Side-chain replacements in a nanobody modelled against a HipA domain protein

An aspartate on a loop of the target, just ahead of a short helical stretch, offers a negative charge to an approaching binder. The target is a HipA N-terminal subdomain 1 domain-containing protein from Bacteroidota, and the binder is a nanobody of 121 residues. No binding was measured, and every structure and outcome here is computed.

Target sequence: MINYLKQLFSKSEEPHADVEVLLPKGENATFELRVDKLVIGTLHCENGVWEFKYTEDFKKNGGNYNHIAGFSNLNKVYTNDSLWPFFQTRIPGLKQPAVKEILKKEHINESNELELLKRFGKKTISNPYELELV

Starting nanobody: QVQLVESGGGLVQAGGSLRLSCTASGYISNIYRMAWYRQAPGKERELVAAISRLGITKYADSVKGRFTISRDNTKNTVSLQMDSLKPEDTAVYYCNAKVQLRDDDDDYDFWGQGTQVTVSS

Predicted starting complex, target first:
């Protein structure tokens, strides 16, 4: 924890072109999966490893809502080295010309799941859930 | 059941290149991520590279800039181009596919039988 600031400021030397860090070192992010005013679960990324879990509020008060596809156990902490399909569908096909132009214009690394999810992941036509960066 | 068949392994001199290929068959519609793992004698199996259905790639630090993973979703094939090979890359390389079924708690991993890569100095 204490060395986290050192990692954030350790970019003083430009790396060679053939060395690429696909995800920022030590960078993490948390998203809340929401419907209406209810926070269903949290999606956390740390060093390219994803974690999803349901909130206690959803466990107590979410009886009117179905479980999220692929996450049938309310008490399990799910971990994965890649985004699960439920979250992957929020990222558009990267080969589409309009998407490529956005990636280039905004300097988004197309190999970085976290950057892609931050840019494209908030809403999807596939379901009513919103994914909010916190 | 998903079946994975690897090819392309072999013996190569340090600094050389190899291209591994893996083709999936069977009930393949639910594969959402394909990957290459490797295992050297006496070591744990480690992730080398992964690619999602959308083409998003991830690499182990030890192979970044030297290895390239690619996929063809229409043929359910994943390839690993390995350039600038080092003796430390010597291992059995395994193809892996992750599958999520709608009504299950866990993902399923399917594995190929592995292909040997040997890099001589």
């Amino acid at each position: 924890m204490i060395n986290y600031l050192k990692q954030l400021f350790s970019k003083s030397e430009e790396p060679h072109a053939d060395v690429e860090v696909l995800l920022p070192k030590g960078e993490n992010a948390t998203f809340e999966l929401r419907v209406d005013k209810l926070v269903i679960g949290t999606l956390h990324c740390e060093n390219g490893v994803w974690e999803f879990k349901y909130t206690e509020d959803f466990k107590k008060n979410g009886g009117n809502y179905n479980h999220i596809a692929g996450f049938s156990n309310l008490n399990k902490v799910y971990t994965n080295d890649s985004l699960w399909p439920f979250f992957q569908t929020r990222i558009p096909g990267l080969k589409q010309p309009a998407v490529k132009e956005i990636l280039k214009k905004e300097h988004i690394n197309e190999s970085n799941e976290l950057e892609l999810l931050k840019r494209f992941g908030k809403k999807t036509i596939s379901n009513p859930y919103e994914l909010e960066l916190v | 059941q998903v079946q994975l068949v690897e090819s392309g392994g072999g013996l190569v001199q340090a600094g050389g290149s190899l291209r591994l290929s893996c083709t999936a068959s069977g009930y393949i519609s639910n594969i959402y991520r394909m990957a290459w793992y490797r295992q050297a004698p006496g070591k744990e199996r480690e992730l080398v590279a992964a690619i999602s259905r959308l083409g998003i790639t991830k690499y182990a630090d030890s192979v970044k800039g030297r290895f390239t993973i690619s996929r063809d979703n229409t043929k359910n094939t994943v390839s690993l181009q390995m350039d600038s090979l080092k003796p430390e890359d010597t291992a059995v390389y395994y193809c892996n596919a992750k599958v999520q079924l709608r009504d299950d708690d866990d993902d399923y991993d399917f594995w190929g039988q592995g292909t040997q890569v040997t890099v001589s100095s």

Numbering is sequential along each chain and follows no antibody scheme. The aspartate is the target's Asp81, which initially pairs with Arg33 in the binder's CDR1. CDR2 lies against the target's Gln88, Ile91 and Leu116, while CDR3 reaches its Ser72, Asn73 and Lys76. Each mutant is made from the best design so far and compared with it.

The first mutant is R33K+K98T+D106E. Binder Arg33 and Asp106 form salt bridges with target Asp81 and Lys76, respectively, while Lys98 grazes the target's Asn80 and Asp81. I would call this a heavy loss for predicted binding. No reliable pose emerges. Disturbing both positive residues near the aspartate may be responsible, although the replacements cannot be separated.

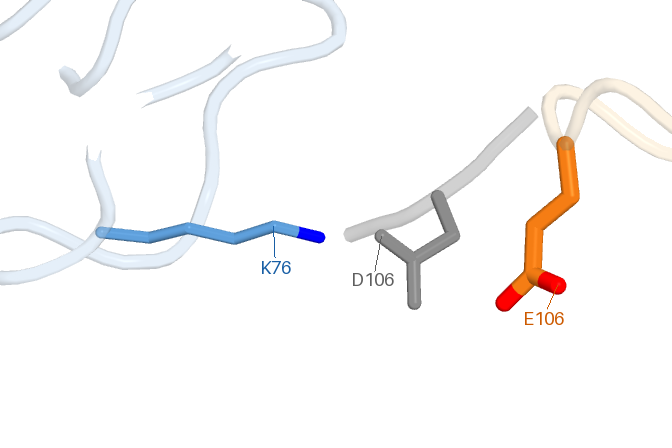
D106E near target Lys76, overlaid on the earlier pose, with the old side chain gray, the new one orange and target residues blue. In every panel, a dashed line is a polar contact in that particular model; the discussion ignores those that don't recur across predictions.

In L54Q+R102P, CDR2 loses a leucine that rests on target Gln88 and Ile91, and CDR3 an arginine that skims target Gly70. The pair is predicted to bind far more tightly and becomes the best design so far. The pose shifts, and Gln54 keeps the leucine's contacts, adds target Pro92 and forms a backbone-to-backbone hydrogen bond with target Leu94. Glutamine may suit this partly polar surface, while Pro102, still only skimming, may stiffen CDR3.

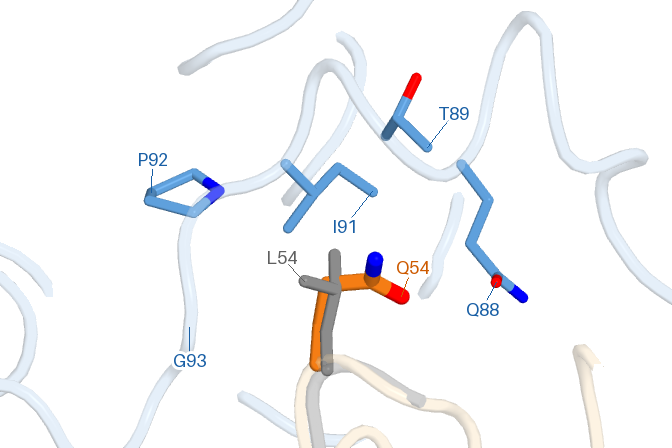
L54Q beside target Gln88, Ile91 and Pro92, with the old binder overlaid on the new pose.

T57L+K98T alters a CDR2 threonine that hydrogen-bonds to target Ser111 through both backbone and side chain, along with the CDR3 lysine near target Asp81. The modelled mutant performs far worse than the best design so far. Leu57 retains only the backbone bond and Thr98 loses touch. The binder's Tyr32 and Arg33 also lose their bonds to target Asn80, Asp81 and Ser82, suggesting that the lysine supports this polar cluster.

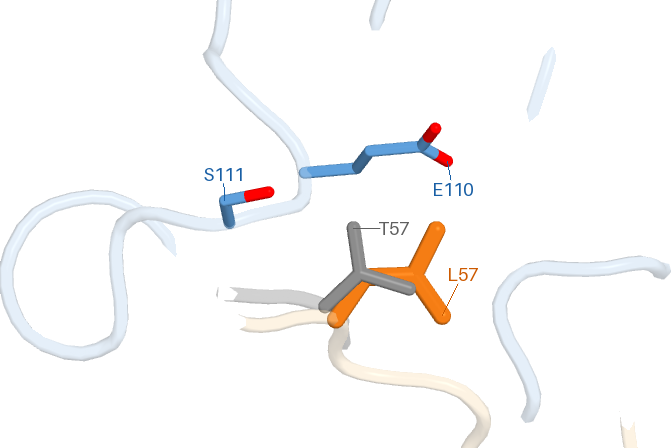
T57L beside target Glu110 and Ser111.

Q54L+P102R+D103G restores two starting residues, replacing the glutamine against target Pro92 and Leu94 and the proline near target Gly70, and removes a CDR3 aspartate with no stable partner. The predicted effect on binding is detrimental. The pose moves, Leu54 holds only target Gln88 and Ile91, and neither Arg102 nor Gly103 engages. The shrunken CDR2 contact is a plausible cause.

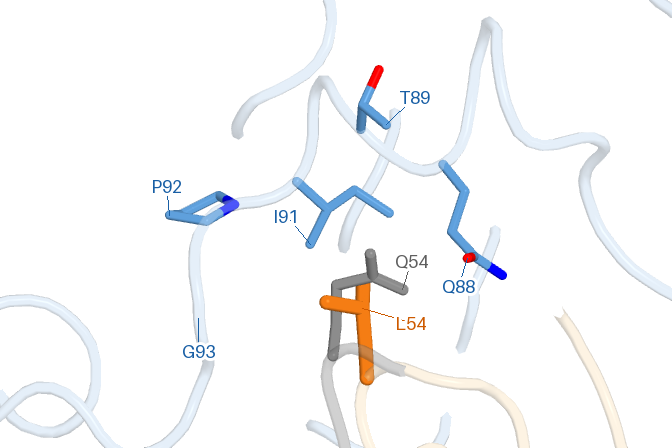
Q54L beside target Gln88, Ile91 and Pro92.

S52Y+Q100S changes a CDR2 serine that brushes target Gln88 and a CDR3 glutamine that lies on target Pro85 and hydrogen-bonds to the target's Gly70 backbone. Swapping these in is expected to leave a much weaker binder. The model cannot place it with confidence. Tyrosine may crowd the interface, and serine may be too short to bridge the glutamine's partners.

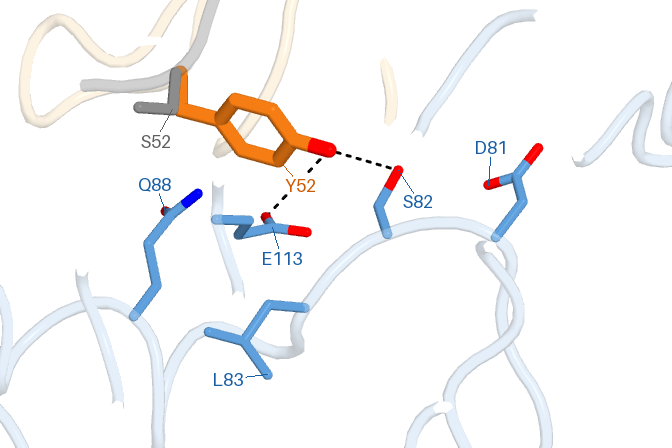
S52Y near target Ser82, Gln88 and Glu113.

T57E+Q100V revisits the binder residues that hydrogen-bond to target Ser111 and Gly70. I would count it a predicted loss. Glu57 keeps just the backbone bond, and Val100 still covers target Pro85 but has no polar group for Gly70. Either missing side-chain bond could account for the decline.

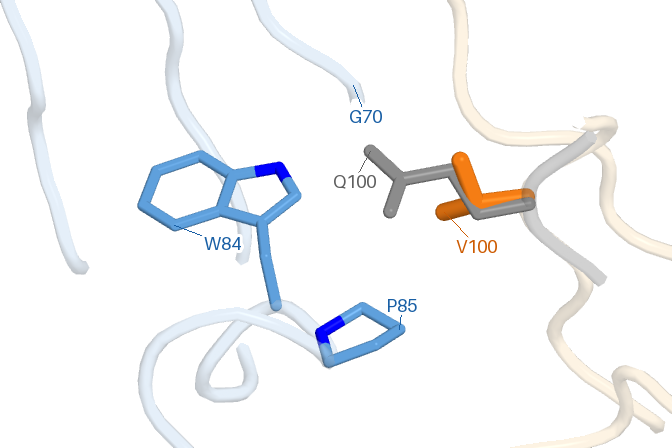
Q100V among target Gly70, Trp84 and Pro85.

L101F+F110W enlarges two binder residues in CDR3, a leucine without lasting contacts and a phenylalanine resting on target Phe9. In the prediction it is probably indistinguishable from the best design so far, which is retained. Trp110 stays on Phe9, and Phe101 reaches the target's Ile2, Lys6 and Phe9. Extra packing on this N-terminal segment apparently adds little.

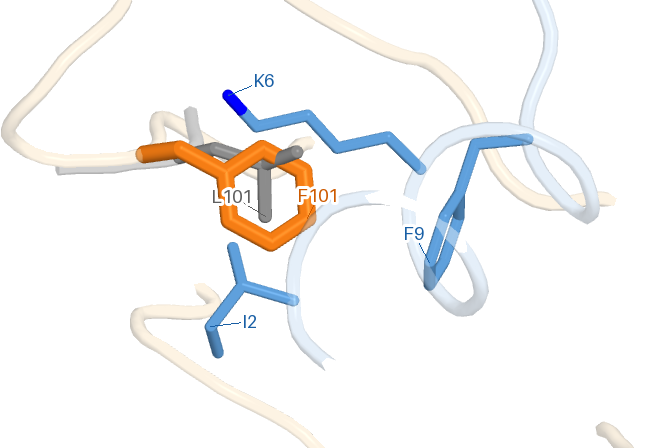
L101F against target Ile2, Lys6 and Phe9.

L101I+D106S changes the same unengaged leucine and the CDR3 aspartate that pairs with target Lys11 and Lys76. Its computed performance is on a par with the best design so far, and it is not carried forward. Neither new side chain holds the target, though the binder's Asp105 gains a backbone bond to Lys76. The salt bridges seem dispensable, or else are compensated.

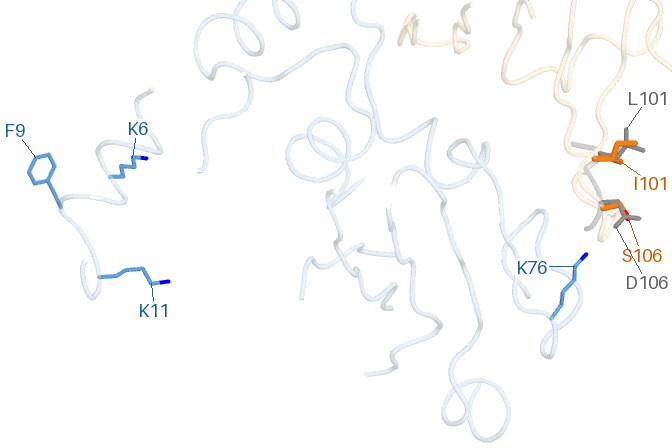
D106S and L101I near target Phe9, Lys11 and Lys76.

R33Y+D103N replaces the CDR1 arginine bonded to target Asp81 and Ser82, together with an unpartnered CDR3 aspartate. The modelled effect on binding is severely detrimental. No credible complex is found. Tyrosine cannot form the salt bridge, making R33Y the likelier cause.

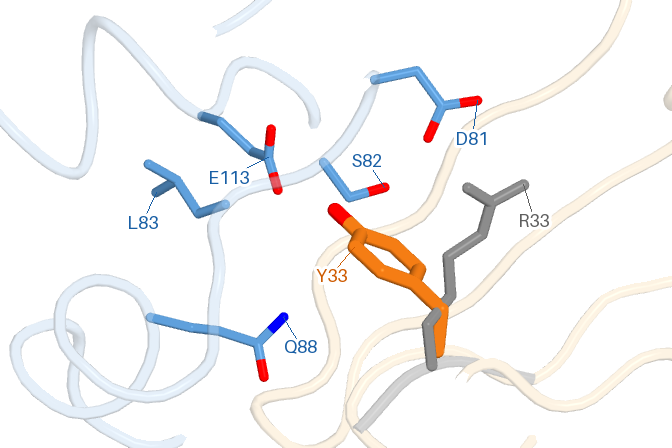
R33Y near target Asp81 and Ser82, overlaid on the earlier pose.

In I56L+Y108L, the CDR2 isoleucine nestles among target Ile91, Leu94, Ser111, Glu113 and Leu116, and the CDR3 tyrosine lies on target Phe9 and Lys11. These replacements are predicted to leave a weaker binder. In a shifted pose, Leu56 loses Ile91 and Leu94, and Leu108 disengages. The largely hydrophobic patch may prefer isoleucine's branching, though the missing tyrosine could also matter.

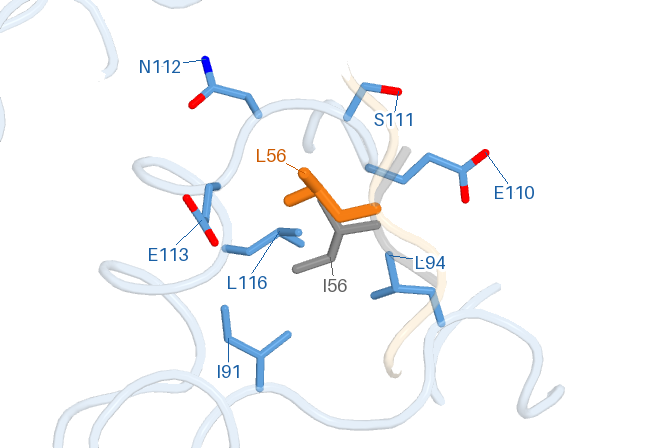
I56L among target Ile91, Leu94, Glu113 and Leu116.

D103E+D104E lengthens two CDR3 acids, the first without a partner and the second paired with target Lys6. I would call it neutral for predicted binding, so the best design so far stands. Glu103 remains free, while Glu104 gives up the salt bridge and only grazes target Gly70. Charge pairing with the target's N-terminus again appears unimportant.

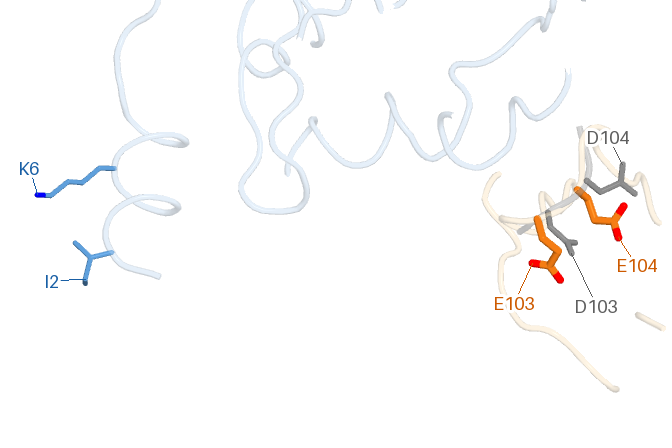
D104E and D103E near target Ile2 and Lys6.

Q54L+Q100K+P102R replaces the binder's glutamine against target Pro92 and Leu94, its glutamine between target Gly70 and Pro85, and its proline near Gly70. The model marks it as probably far looser than the best design so far. Leu54 retains only target Ile91, whereas Lys100 keeps the glutamine's contacts and adds packing on Gly70 and target Trp84. Arg102 also bonds to Gly70 through its backbone. These gains seemingly cannot offset the diminished CDR2 contact, and the lysine may carry a cost of its own.

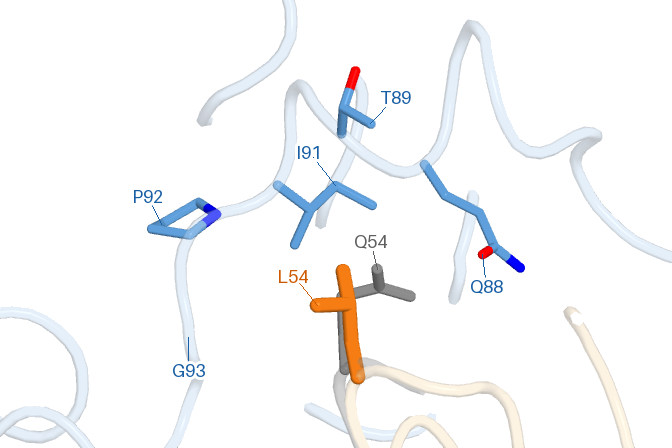
Q54L near target Gln88, Ile91 and Pro92.

S52D+D105Y alters the CDR2 serine beside target Gln88 and a CDR3 aspartate that packs against and hydrogen-bonds to target Tyr78. This form is computed to perform worse than the best design so far. The pose shifts, with Tyr105 spreading over target Gly70, Phe71, Trp84 and Pro85. Asp52 packs on Gln88 but lies close to target Glu113, and that repulsion may outweigh the added surface.

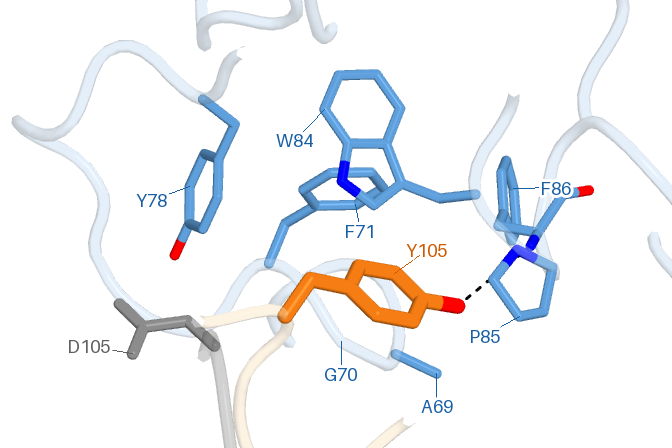
D105Y among target Gly70, Phe71, Tyr78, Trp84 and Pro85.

R53N+L101Y+D105S changes a CDR2 arginine that grazes target Gln88, the unengaged CDR3 leucine and the aspartate on target Tyr78. The predicted effect on binding is favorable, and this becomes the best design so far. Asn53 and Tyr101 make only glancing contact, but Ser105 forms backbone hydrogen bonds with target Ser72 and Lys76. The binder's Gln100 now packs on target Gly70 and Trp84, and its Pro102 bonds to Gly70 backbone to backbone. CDR3 appears better seated, although no single replacement can be credited.

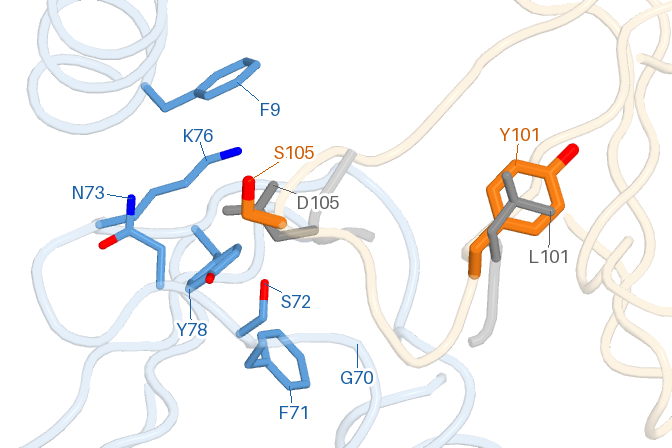
D105S and L101Y near target Gly70, Ser72, Lys76 and Tyr78.

Y32I+P102A+D107E removes the CDR1 tyrosine that hydrogen-bonds to target Asn80 and packs on target Pro85 and Gln88. In CDR3 it changes the proline bonded to target Gly70 and an aspartate brushing target Asn80 and Trp84. The swap is expected to leave a far weaker binder. No dependable pose results. Isoleucine lacks both ring and hydroxyl, and alanine may loosen the loop.

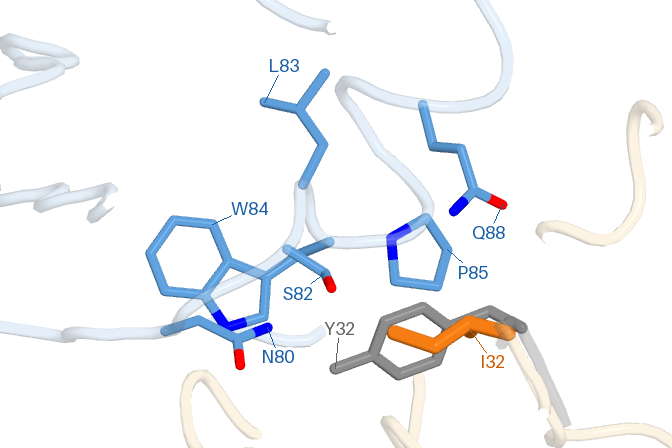
Y32I near target Asn80, Pro85 and Gln88, overlaid on the earlier pose.

D104N+D107T neutralizes two CDR3 aspartates, which lightly touch the target at Gly70 to Ser72 and at Asn80 and Trp84, respectively. I would judge it a loss for modelled binding. Asn104 disengages, Thr107 skims target Trp84 and Pro85, and the pose shifts, pulling the binder's Gln100 off Gly70 and Trp84. Their own faint contacts do not explain this, so the aspartates may help shape the loop.

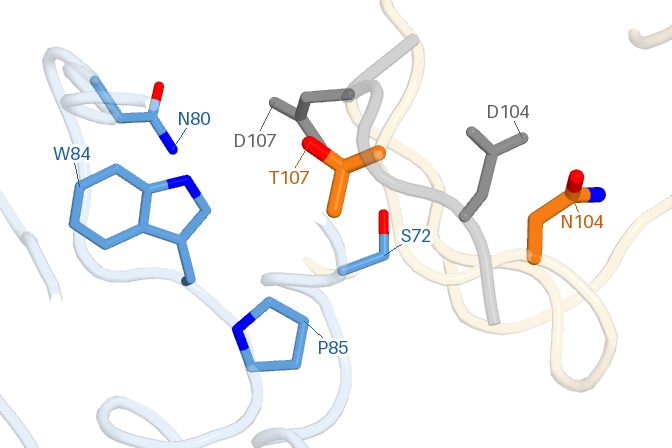
D104N and D107T near target Ser72, Asn80, Trp84 and Pro85.

Y32L+R33K+D104S changes both CDR1 residues that hold the target's Asn80 to Ser82 stretch, plus the CDR3 aspartate near target Gly70. It is flagged as probably far looser in the prediction. The model finds no convincing placement. Leucine cannot supply the tyrosine's side-chain hydrogen bond, and lysine, though positive, lacks the broad guanidinium group that may let arginine hold Asp81 and Ser82 together.

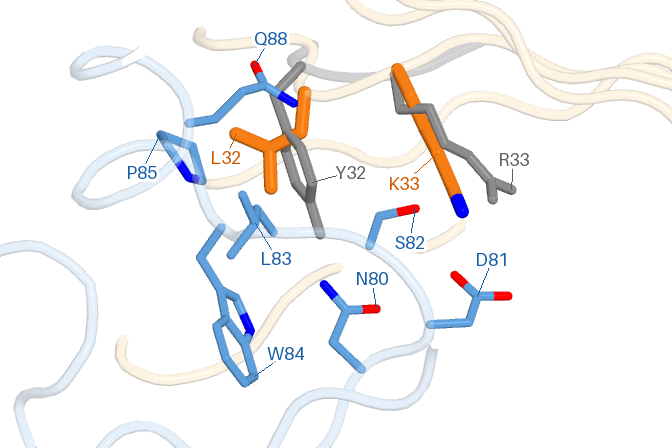
Y32L and R33K near target Asn80, Asp81, Ser82 and Pro85, overlaid on the earlier pose.

T57L+Q100N replaces the CDR2 threonine, now bonded to target Ser111 only through its backbone, and the CDR3 glutamine spanning target Gly70, Trp84 and Pro85. The mutant is predicted to perform worse than the best design so far. The pose moves, and Leu57 keeps the backbone bond while Asn100 holds only Pro85. Asparagine, one methylene shorter, probably cannot reach Gly70.

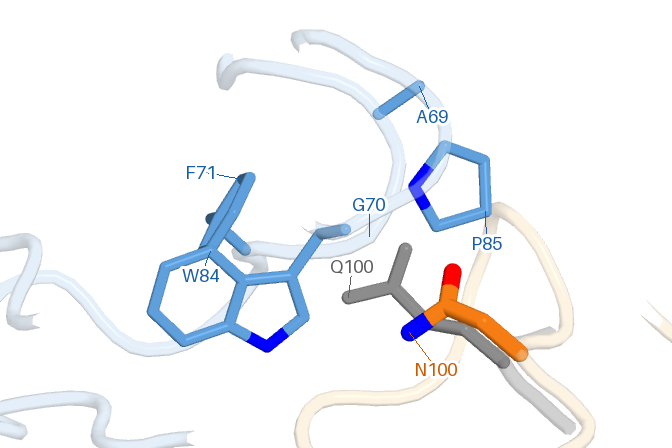
Q100N among target Gly70, Trp84 and Pro85.

The best design overall carries R53N+L54Q+L101Y+R102P+D105S. It has a confidently modelled interface and is predicted to bind far better than the starting nanobody.

Final nanobody: QVQLVESGGGLVQAGGSLRLSCTASGYISNIYRMAWYRQAPGKERELVAAISNQGITKYADSVKGRFTISRDNTKNTVSLQMDSLKPEDTAVYYCNAKVQYPDDSDDYDFWGQGTQVTVSS

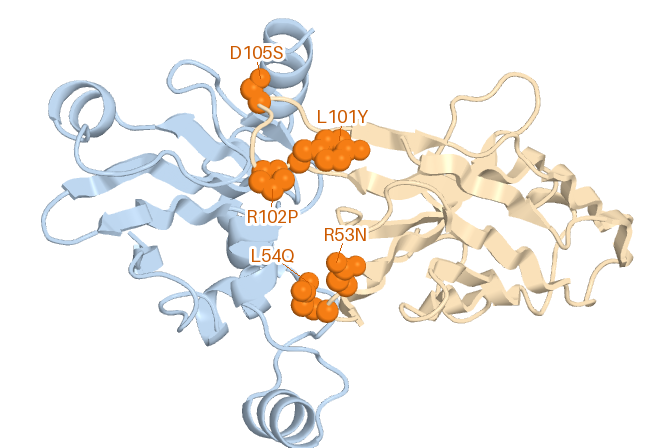
The whole final complex, with the target pale blue, the binder pale orange and side chains that differ from the start as orange spheres.

The predictions favor a binder that holds the target's Asn80 to Gln88 stretch with Tyr32 and Arg33, with its Lys98 also pairing with Asp81. Every mutant altering one of these three fares far worse, though each carries other replacements too. In CDR2 the predictions favor polar Gln54 against target Ile91 to Leu94, branched Ile56 in the patch that includes target Leu116, and Thr57 beside target Ser111. In CDR3 they favor Gln100, long enough to span target Gly70 and Pro85, with Pro102 and a small Ser105 making backbone bonds along the target's Gly70 to Lys76 loop.

They disfavor a bulky or acidic residue at binder position 52, near target Glu113, shorter side chains at position 100, and neutralizing the binder's Asp104 and Asp107 together. Binder positions 101, 103 and 106 appear more tolerant, and extra packing on the target's N-terminus brings no predicted gain.